A surface rich in leucine, isoleucine and phenylalanine offers a binder plenty to bury, but the polar side chains and exposed backbone around it need partners when they lose their water. That was the problem posed by this site on a kinase/pyrophosphorylase from Gammaproteobacteria, and the starting point was a helical minibinder of 74 residues.

Target sequence: MKRTAFFISDGTGLTAETLGHSLLAQLENITFTKLTCPYIETAEKARAMVQQINTAAEKDGGRPIIFDTLVNQEIRDILAESNGFM

Starting binder: SREAFLDDLARDLPEVARRNVEALYDFVEETSPRDARQFRPFYIRVMRAPGPEALRRPLREFFDAAARRGVWNR

Predicted complex (target, then binder):
């Protein structure tokens, strides 16, 4: 089966990417489209991410996984409105 | 390096590590129950760790397994 993984960060995304890739490597039955989304540090950018996450859920026919390293809870709360697992 | 990354993650970002492992378990349980059963022992160790030092070993073991699958390739 095919799913989407989002690596979301308010910085470069390197930490989210590294953690996410290592965790996903053990899953043998899922093929991932992997998207690194850096510099998500405003509510506007977070709402745009929600749209992308929901589009991926529709395209895949299943909910995406979100790996985030965000420190701002307002931004995390916006992303949590999406159809992804967080 | 992998060791430096693990030290930083377990020491400085234990909440990030925990919540991402939790999110992944929820995802895998819904999406691939067979993978969820295989992942569950690791998930339990991470969730039960009392502090950042206790996270170091399970995270290291998990990342060492990932390295054998080629995730750490430079």

All structures were computed, and each effect reflects how a model rated the interface, with nothing measured. Mutations were always made in the binder, on the best design so far, called the parent sequence.

## Round 1: R19E+F63Q

Binder R19, on helix 2, formed a salt bridge with target D68 and hydrogen bonds to the backbone of D68 and L70. Binder F63, on helix 4, lay against target L19 and S22. Predicted affinity decreased sharply, and the variant could not be placed reliably. Glutamate would probably repel D68 and cannot donate those hydrogen bonds, although losing the phenyl ring may also have mattered.

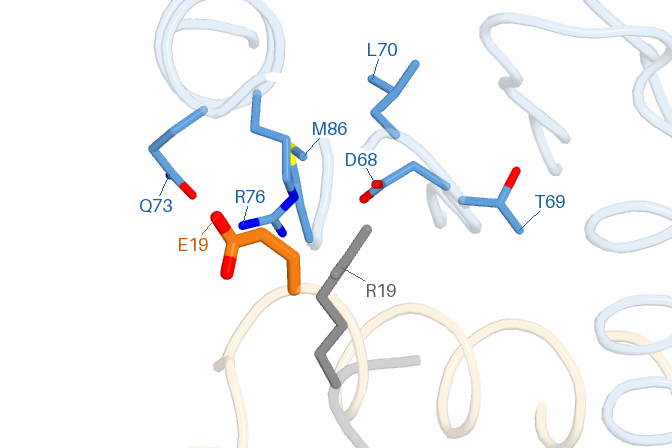
R19E laid onto the earlier pose near target D68, L70 and R76, with the old side chain gray, the new one orange and target residues blue. In every panel, a dashed line is a polar contact in that particular model; some don't hold up in repeat predictions, and the text doesn't count them.

## Round 2: A23L

A23, on binder helix 2, touched only target M86. The mutant was a poorer predicted binder. Leucine also reached target I65, F67 and F85, but binder V16 lost target T69, and binder R19 lost target L70 and R76. The extra bulk may have shifted the helix at its neighbors' expense.

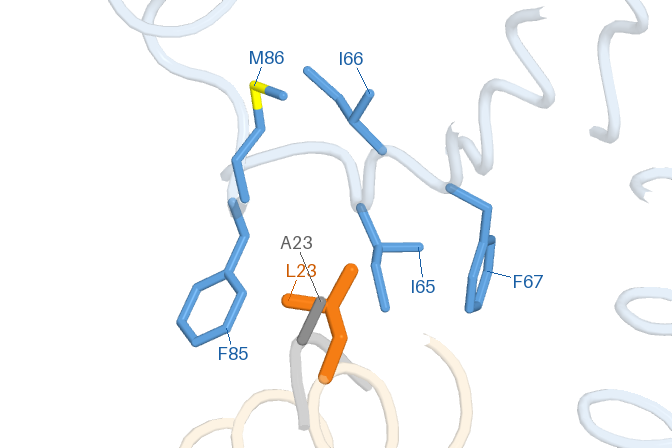
A23L among target I65, F67, F85 and M86.

## Round 3: N20D+R34I

Binder N20 rested on target L19 and F67 and hydrogen-bonded to the D68 backbone, while R34, on binder helix 3, grazed target N29. This pair ranked far lower, and no dependable complex emerged. A partly buried carboxylate beside target D68 was a plausible cause, though neither mutation was tested alone.

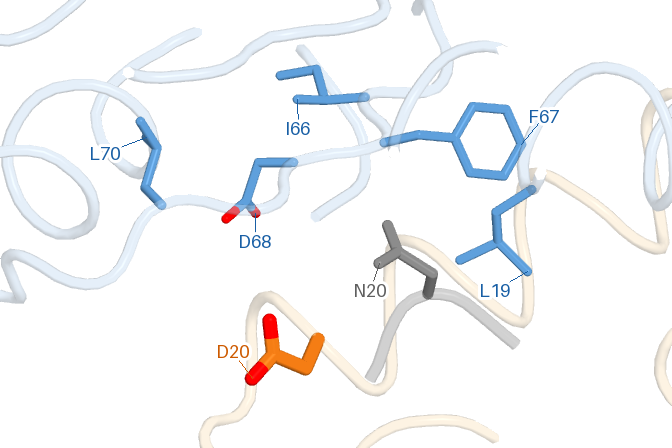
N20D superimposed on the earlier pose, beside target L19, F67 and D68.

## Round 4: L24I+F27Y

On helix 2, binder L24 contacted target L23, I65 and F67, and binder F27 sat among target R3, I30, F32, P64, I65 and F85. The predicted effect was strongly negative. Isoleucine kept the same partners, whereas tyrosine hydrogen-bonded to the target R63 backbone and lost R3, I30 and P64. The hydroxyl may have displaced the ring, or the β-branched isoleucine may have suited the helix poorly.

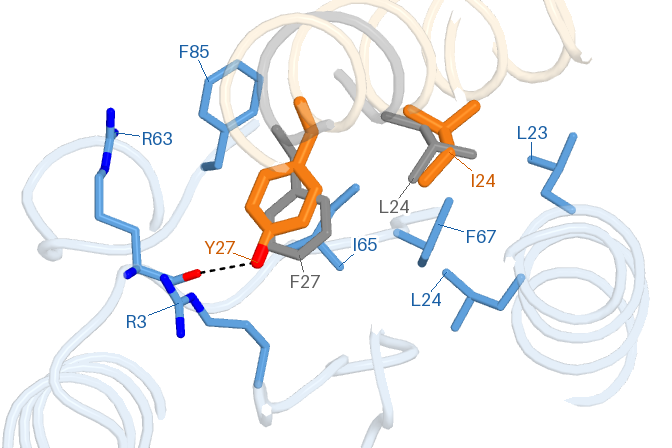
L24I+F27Y with target L23, R63, I65, F67 and F85.

## Round 5: R34G+V71A

Binder R34 had only marginal contact with target N29, and V71, in the binder's terminal loop, leaned on target H21 and A25. The variant was a much poorer predicted binder and had no trustworthy placement. Glycine may have destabilized helix 3, but its effect could not be separated from that of trimming the valine.

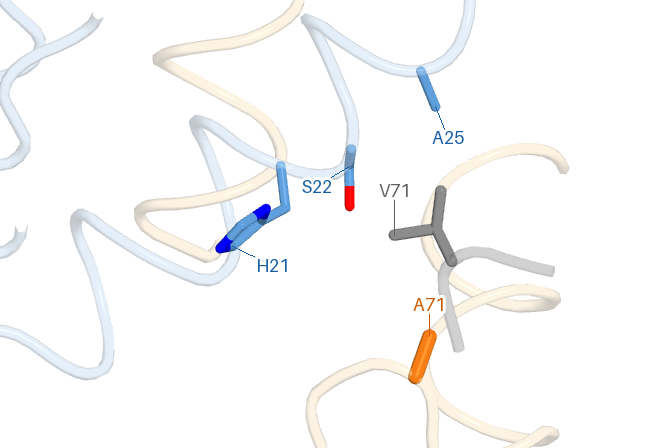
V71A overlaid on the earlier pose, near target H21, S22 and A25.

## Round 6: F5M+L24G

F5, on binder helix 1, covered target T15, T18 and L19, while binder L24 met the hydrophobic patch of target L23, I65 and F67. Predicted affinity fell steeply, leaving the binding geometry uncertain. Glycine was the likelier cause, since it would both empty a central position and weaken helix 2.

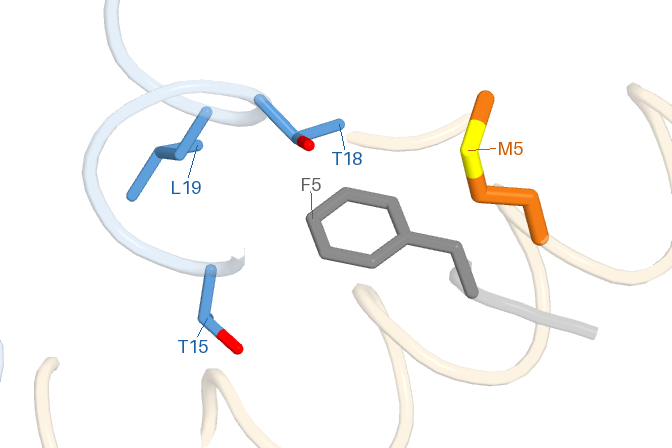
F5M placed on the earlier pose, against target T15, T18 and L19.

## Round 7: N20S+A23E

Binder N20 supplied a hydrogen bond to the target D68 backbone, and binder A23 sat against target M86. The double mutant ranked far below the parent sequence, with no convincing docked arrangement. Serine may have been too short to keep the bond, and glutamate would have brought charge onto a nonpolar surface.

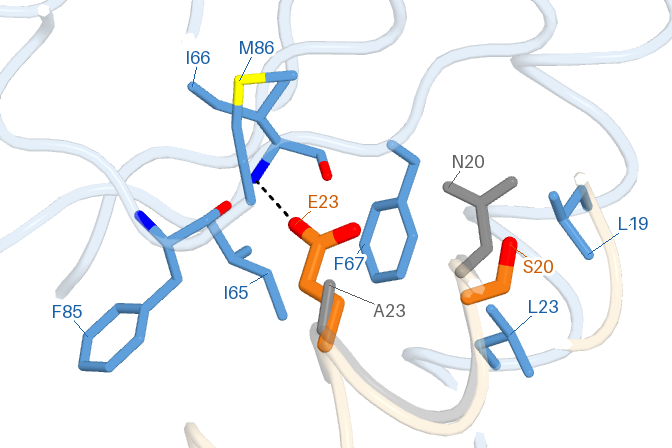
N20S+A23E near target L19, I65, F67 and M86.

## Round 8: W72F

W72, in the binder's terminal loop, contacted target T18. Predicted affinity was essentially unchanged, so the starting design remained the parent sequence. Phenylalanine only brushed target T18 and S22, suggesting that the larger ring had contributed little.

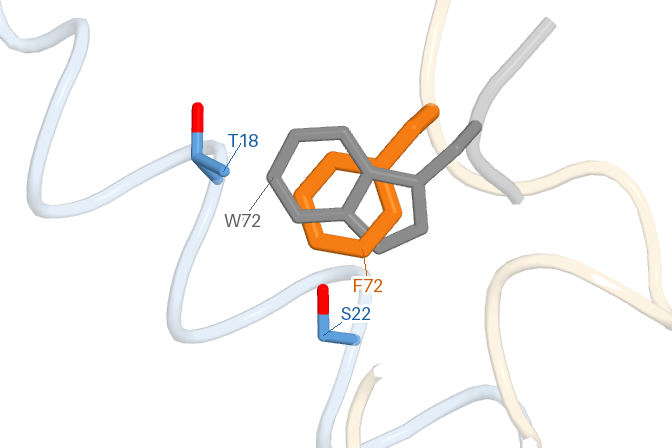
W72F beside target T18 and S22.

## Round 9: L24F

Binder L24 lay between helical L23 and strand residues I65 and F67 of the target. The mutant was a better predicted binder and became the parent sequence. Phenylalanine contacted target L23, L27 and I65. Binder L9 gained target L19 and binder F39 gained target Q26, although some other contacts with target L23 and I30 disappeared. A larger, flat hydrophobe probably filled this space more fully, and here the gain belonged to a single mutation.

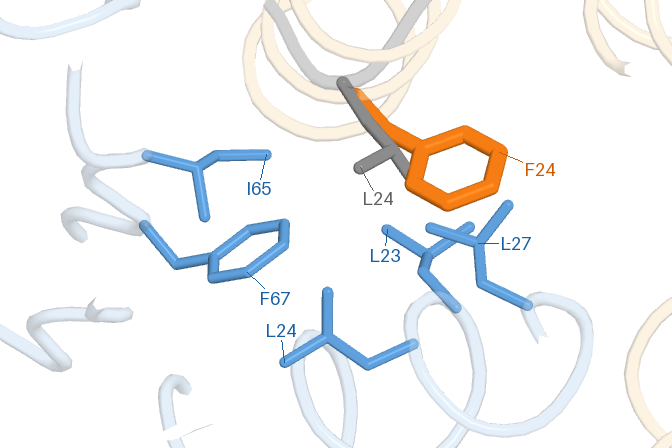
L24F among target L23, L24, L27, I65 and F67.

## Round 10: V16R+R69H

Binder V16 touched target T69, and binder R69, on helix 4, formed a salt bridge with target E28. A large decrease in predicted affinity followed. The new arginine still reached target T69, but histidine made no lasting contact, and binder N20 lost its bond to the target backbone. Either lost polar interaction could have contributed.

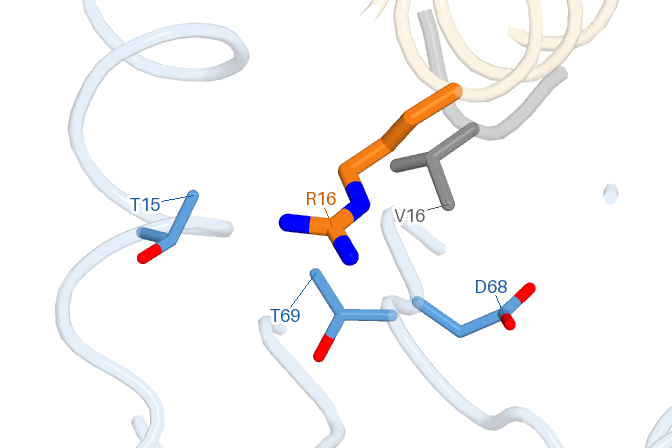
V16R near target T15, D68 and T69.

## Round 11: F62L+W72F

Binder F62 lay against target L23 and Q26, while binder W72 touched target T18 and now hydrogen-bonded to S22. The predicted effect was positive, and both mutations were carried forward. Neither new side chain held a steady target contact in this model, so the contacts did not explain the gain. W72F had been neutral alone, which hinted at F62L, but that test used a different parent sequence.

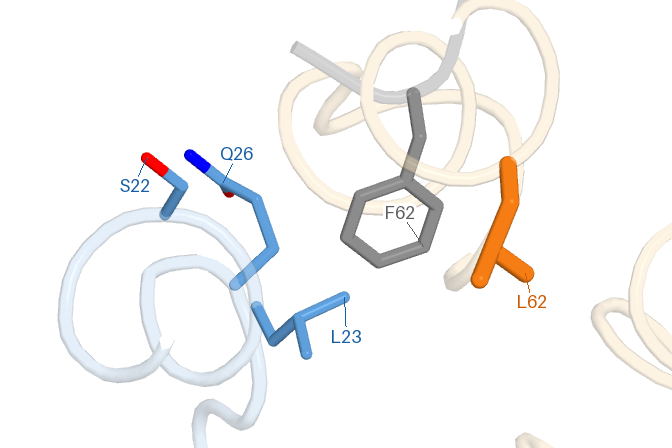
F62L beside target S22, L23 and Q26.

## Round 12: A67L+N73Q

The backbone of binder A67 hydrogen-bonded to target Q26, and binder N73 skimmed target E28. The variant ranked about level with the parent sequence and was not kept. Neither replacement engaged the target consistently. Gains elsewhere, including a salt bridge from binder E30 to target R63, may have offset lost packing on target L19 and I30.

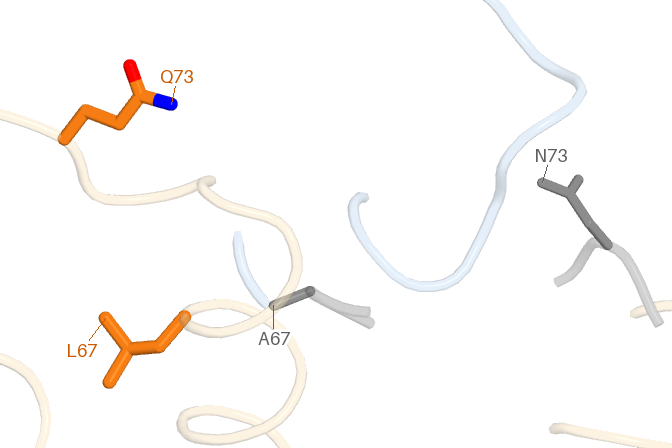
A67L+N73Q with the old binder laid onto the new pose and no target residue close enough to draw.

## Round 13: A65S+V71A

In the current parent sequence, neither A65 on helix 4 nor V71 had a persistent target contact. Predicted affinity increased, and the pair was retained. Serine hydrogen-bonded to target Q26, while alanine lightly touched target H21 and A25. Binder F24 also gained target F67, amid other shifts in packing. Giving the glutamine a small polar partner plausibly helped, though the serine's contribution was not isolated.

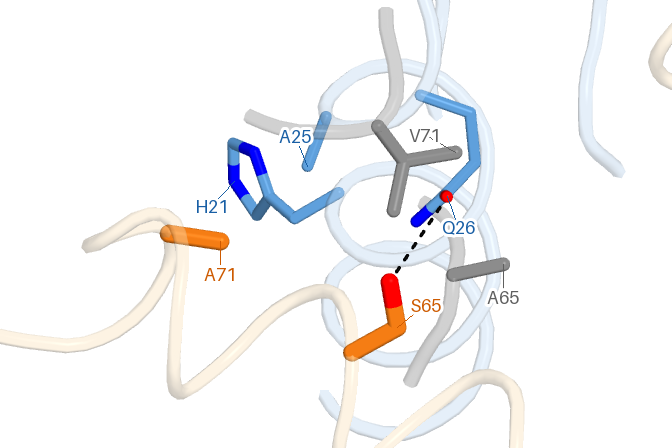
A65S+V71A near target H21, A25 and Q26, with the old binder laid onto the new pose.

## Round 14: F5M+D8H

On helix 1, binder F5 rested on target T18 and L19, and binder D8 scarcely reached target T15. This variant ranked higher and became the parent sequence. Methionine lay along target L14, T15 and T18, while histidine remained peripheral. A flexible chain may have followed the target helix better, or removing the aspartate's charge may have helped. The result also strengthened the suspicion that glycine had caused the loss in round 6.

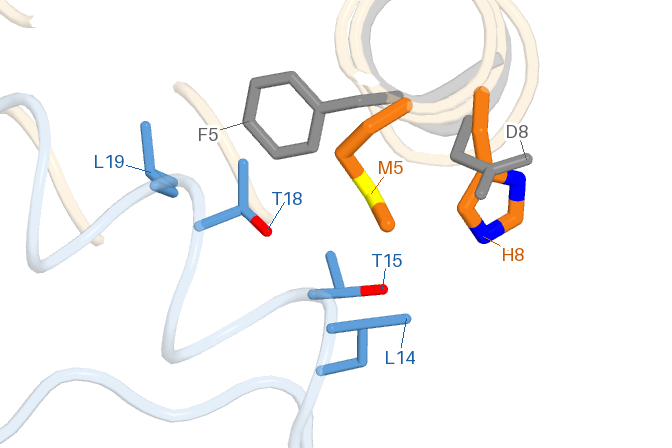
F5M+D8H along target L14, T15, T18 and L19.

## Round 15: V28A+Q38D

Binder V28 contacted target L27, whereas Q38, on binder helix 3, had no regular partner on the target. The predicted effect was neutral, and the parent sequence stayed. Alanine hardly reached target L27, but binder F27 picked up that contact, perhaps compensating.

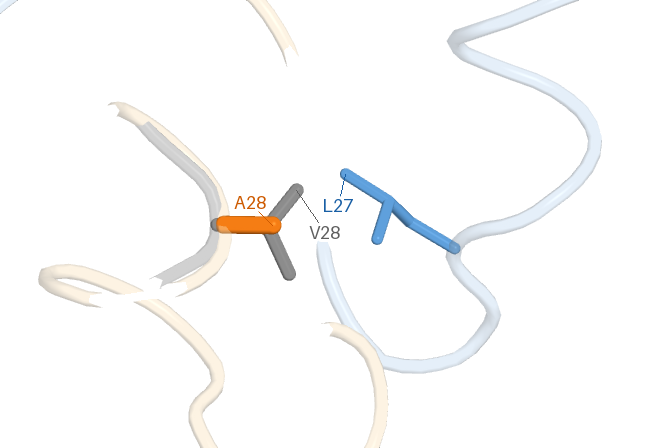
V28A next to target L27.

## Round 16: S65D+R69K

Binder S65 hydrogen-bonded to target Q26. Binder R69 lay across target A25 and Q26, bonded to the A25 backbone and paired with E28. Predicted affinity held roughly steady, and the mutations were set aside. Aspartate preserved the bond to target Q26, while lysine only grazed A25 and Q26. The salt bridge seemed dispensable, unless aspartate made up for it.

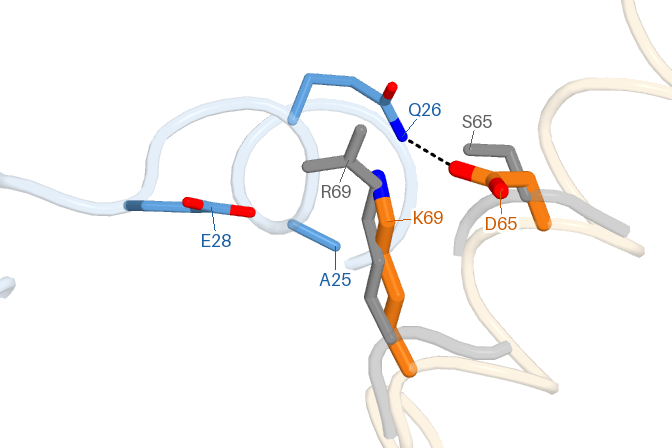
S65D+R69K near target A25, Q26 and E28.

## Round 17: L6A+R69K

Binder L6, on helix 1, made no stable target contact, and binder R69 engaged target A25, Q26 and E28 as before. The variant ranked about the same and was not adopted. Alanine also stayed out of the interface, and lysine hydrogen-bonded to target Q26. Losing the E28 salt bridge twice without a clear penalty suggested that its loss alone did not explain round 10.

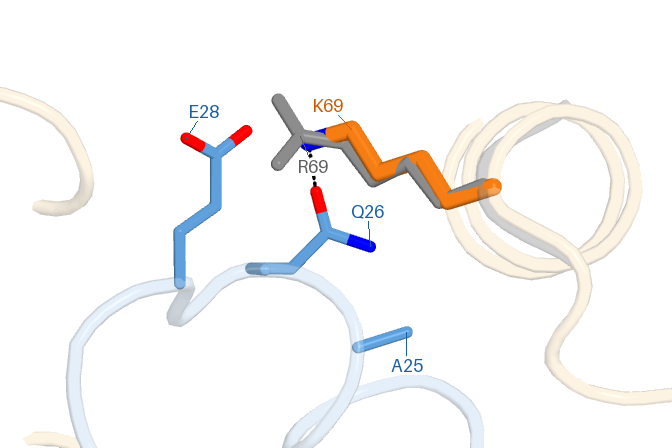
R69K beside target A25, Q26 and E28.

## What the target wanted

The best design came from round 14 and carried F5M+D8H+L24F+F62L+A65S+V71A+W72F. It was a far better predicted binder than the start, with a confidently modelled interface.

Final binder: SREAMLDHLARDLPEVARRNVEAFYDFVEETSPRDARQFRPFYIRVMRAPGPEALRRPLRELFDSAARRGAFNR

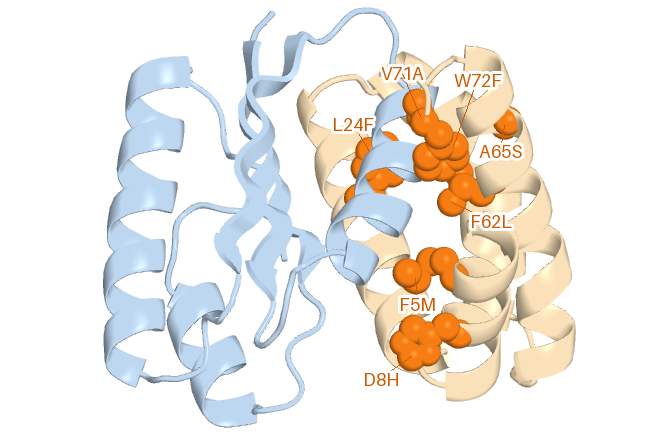
The final complex, with the target pale blue, the binder pale orange and side chains that differ from the start as orange spheres.

The predictions favored an interface carried by binder helix 2, with phenylalanine at positions 24 and 27. In the final model, binder F24 met target L23, L24, L27 and F67, and binder F27 met target R3, F32, P64, I65 and F85. A small alanine suited binder position 23, while binder R19 and N20 supplied polar partners for target D68 and the nearby backbone. Only the preferences at 23 and 24 among these rested on single mutations.

Along the target helix, the favored design had flexible methionine at binder position 5, leucine at 62 (which touched target S22, L23 and Q26 in the final model) and a small hydrogen-bonding residue at 65 for target Q26. Binder positions 28, 69, 71 and 72 appeared more forgiving.

The predictions argued against bulk at binder position 23. Paired mutations also cautioned against acids at 19, 20 or 23, serine at 20, glycine within helices, and the combinations L24I+F27Y and V16R+R69H. Overall, they favored filling the hydrophobic center while preserving the hydrogen bonds to the target backbone at its edge.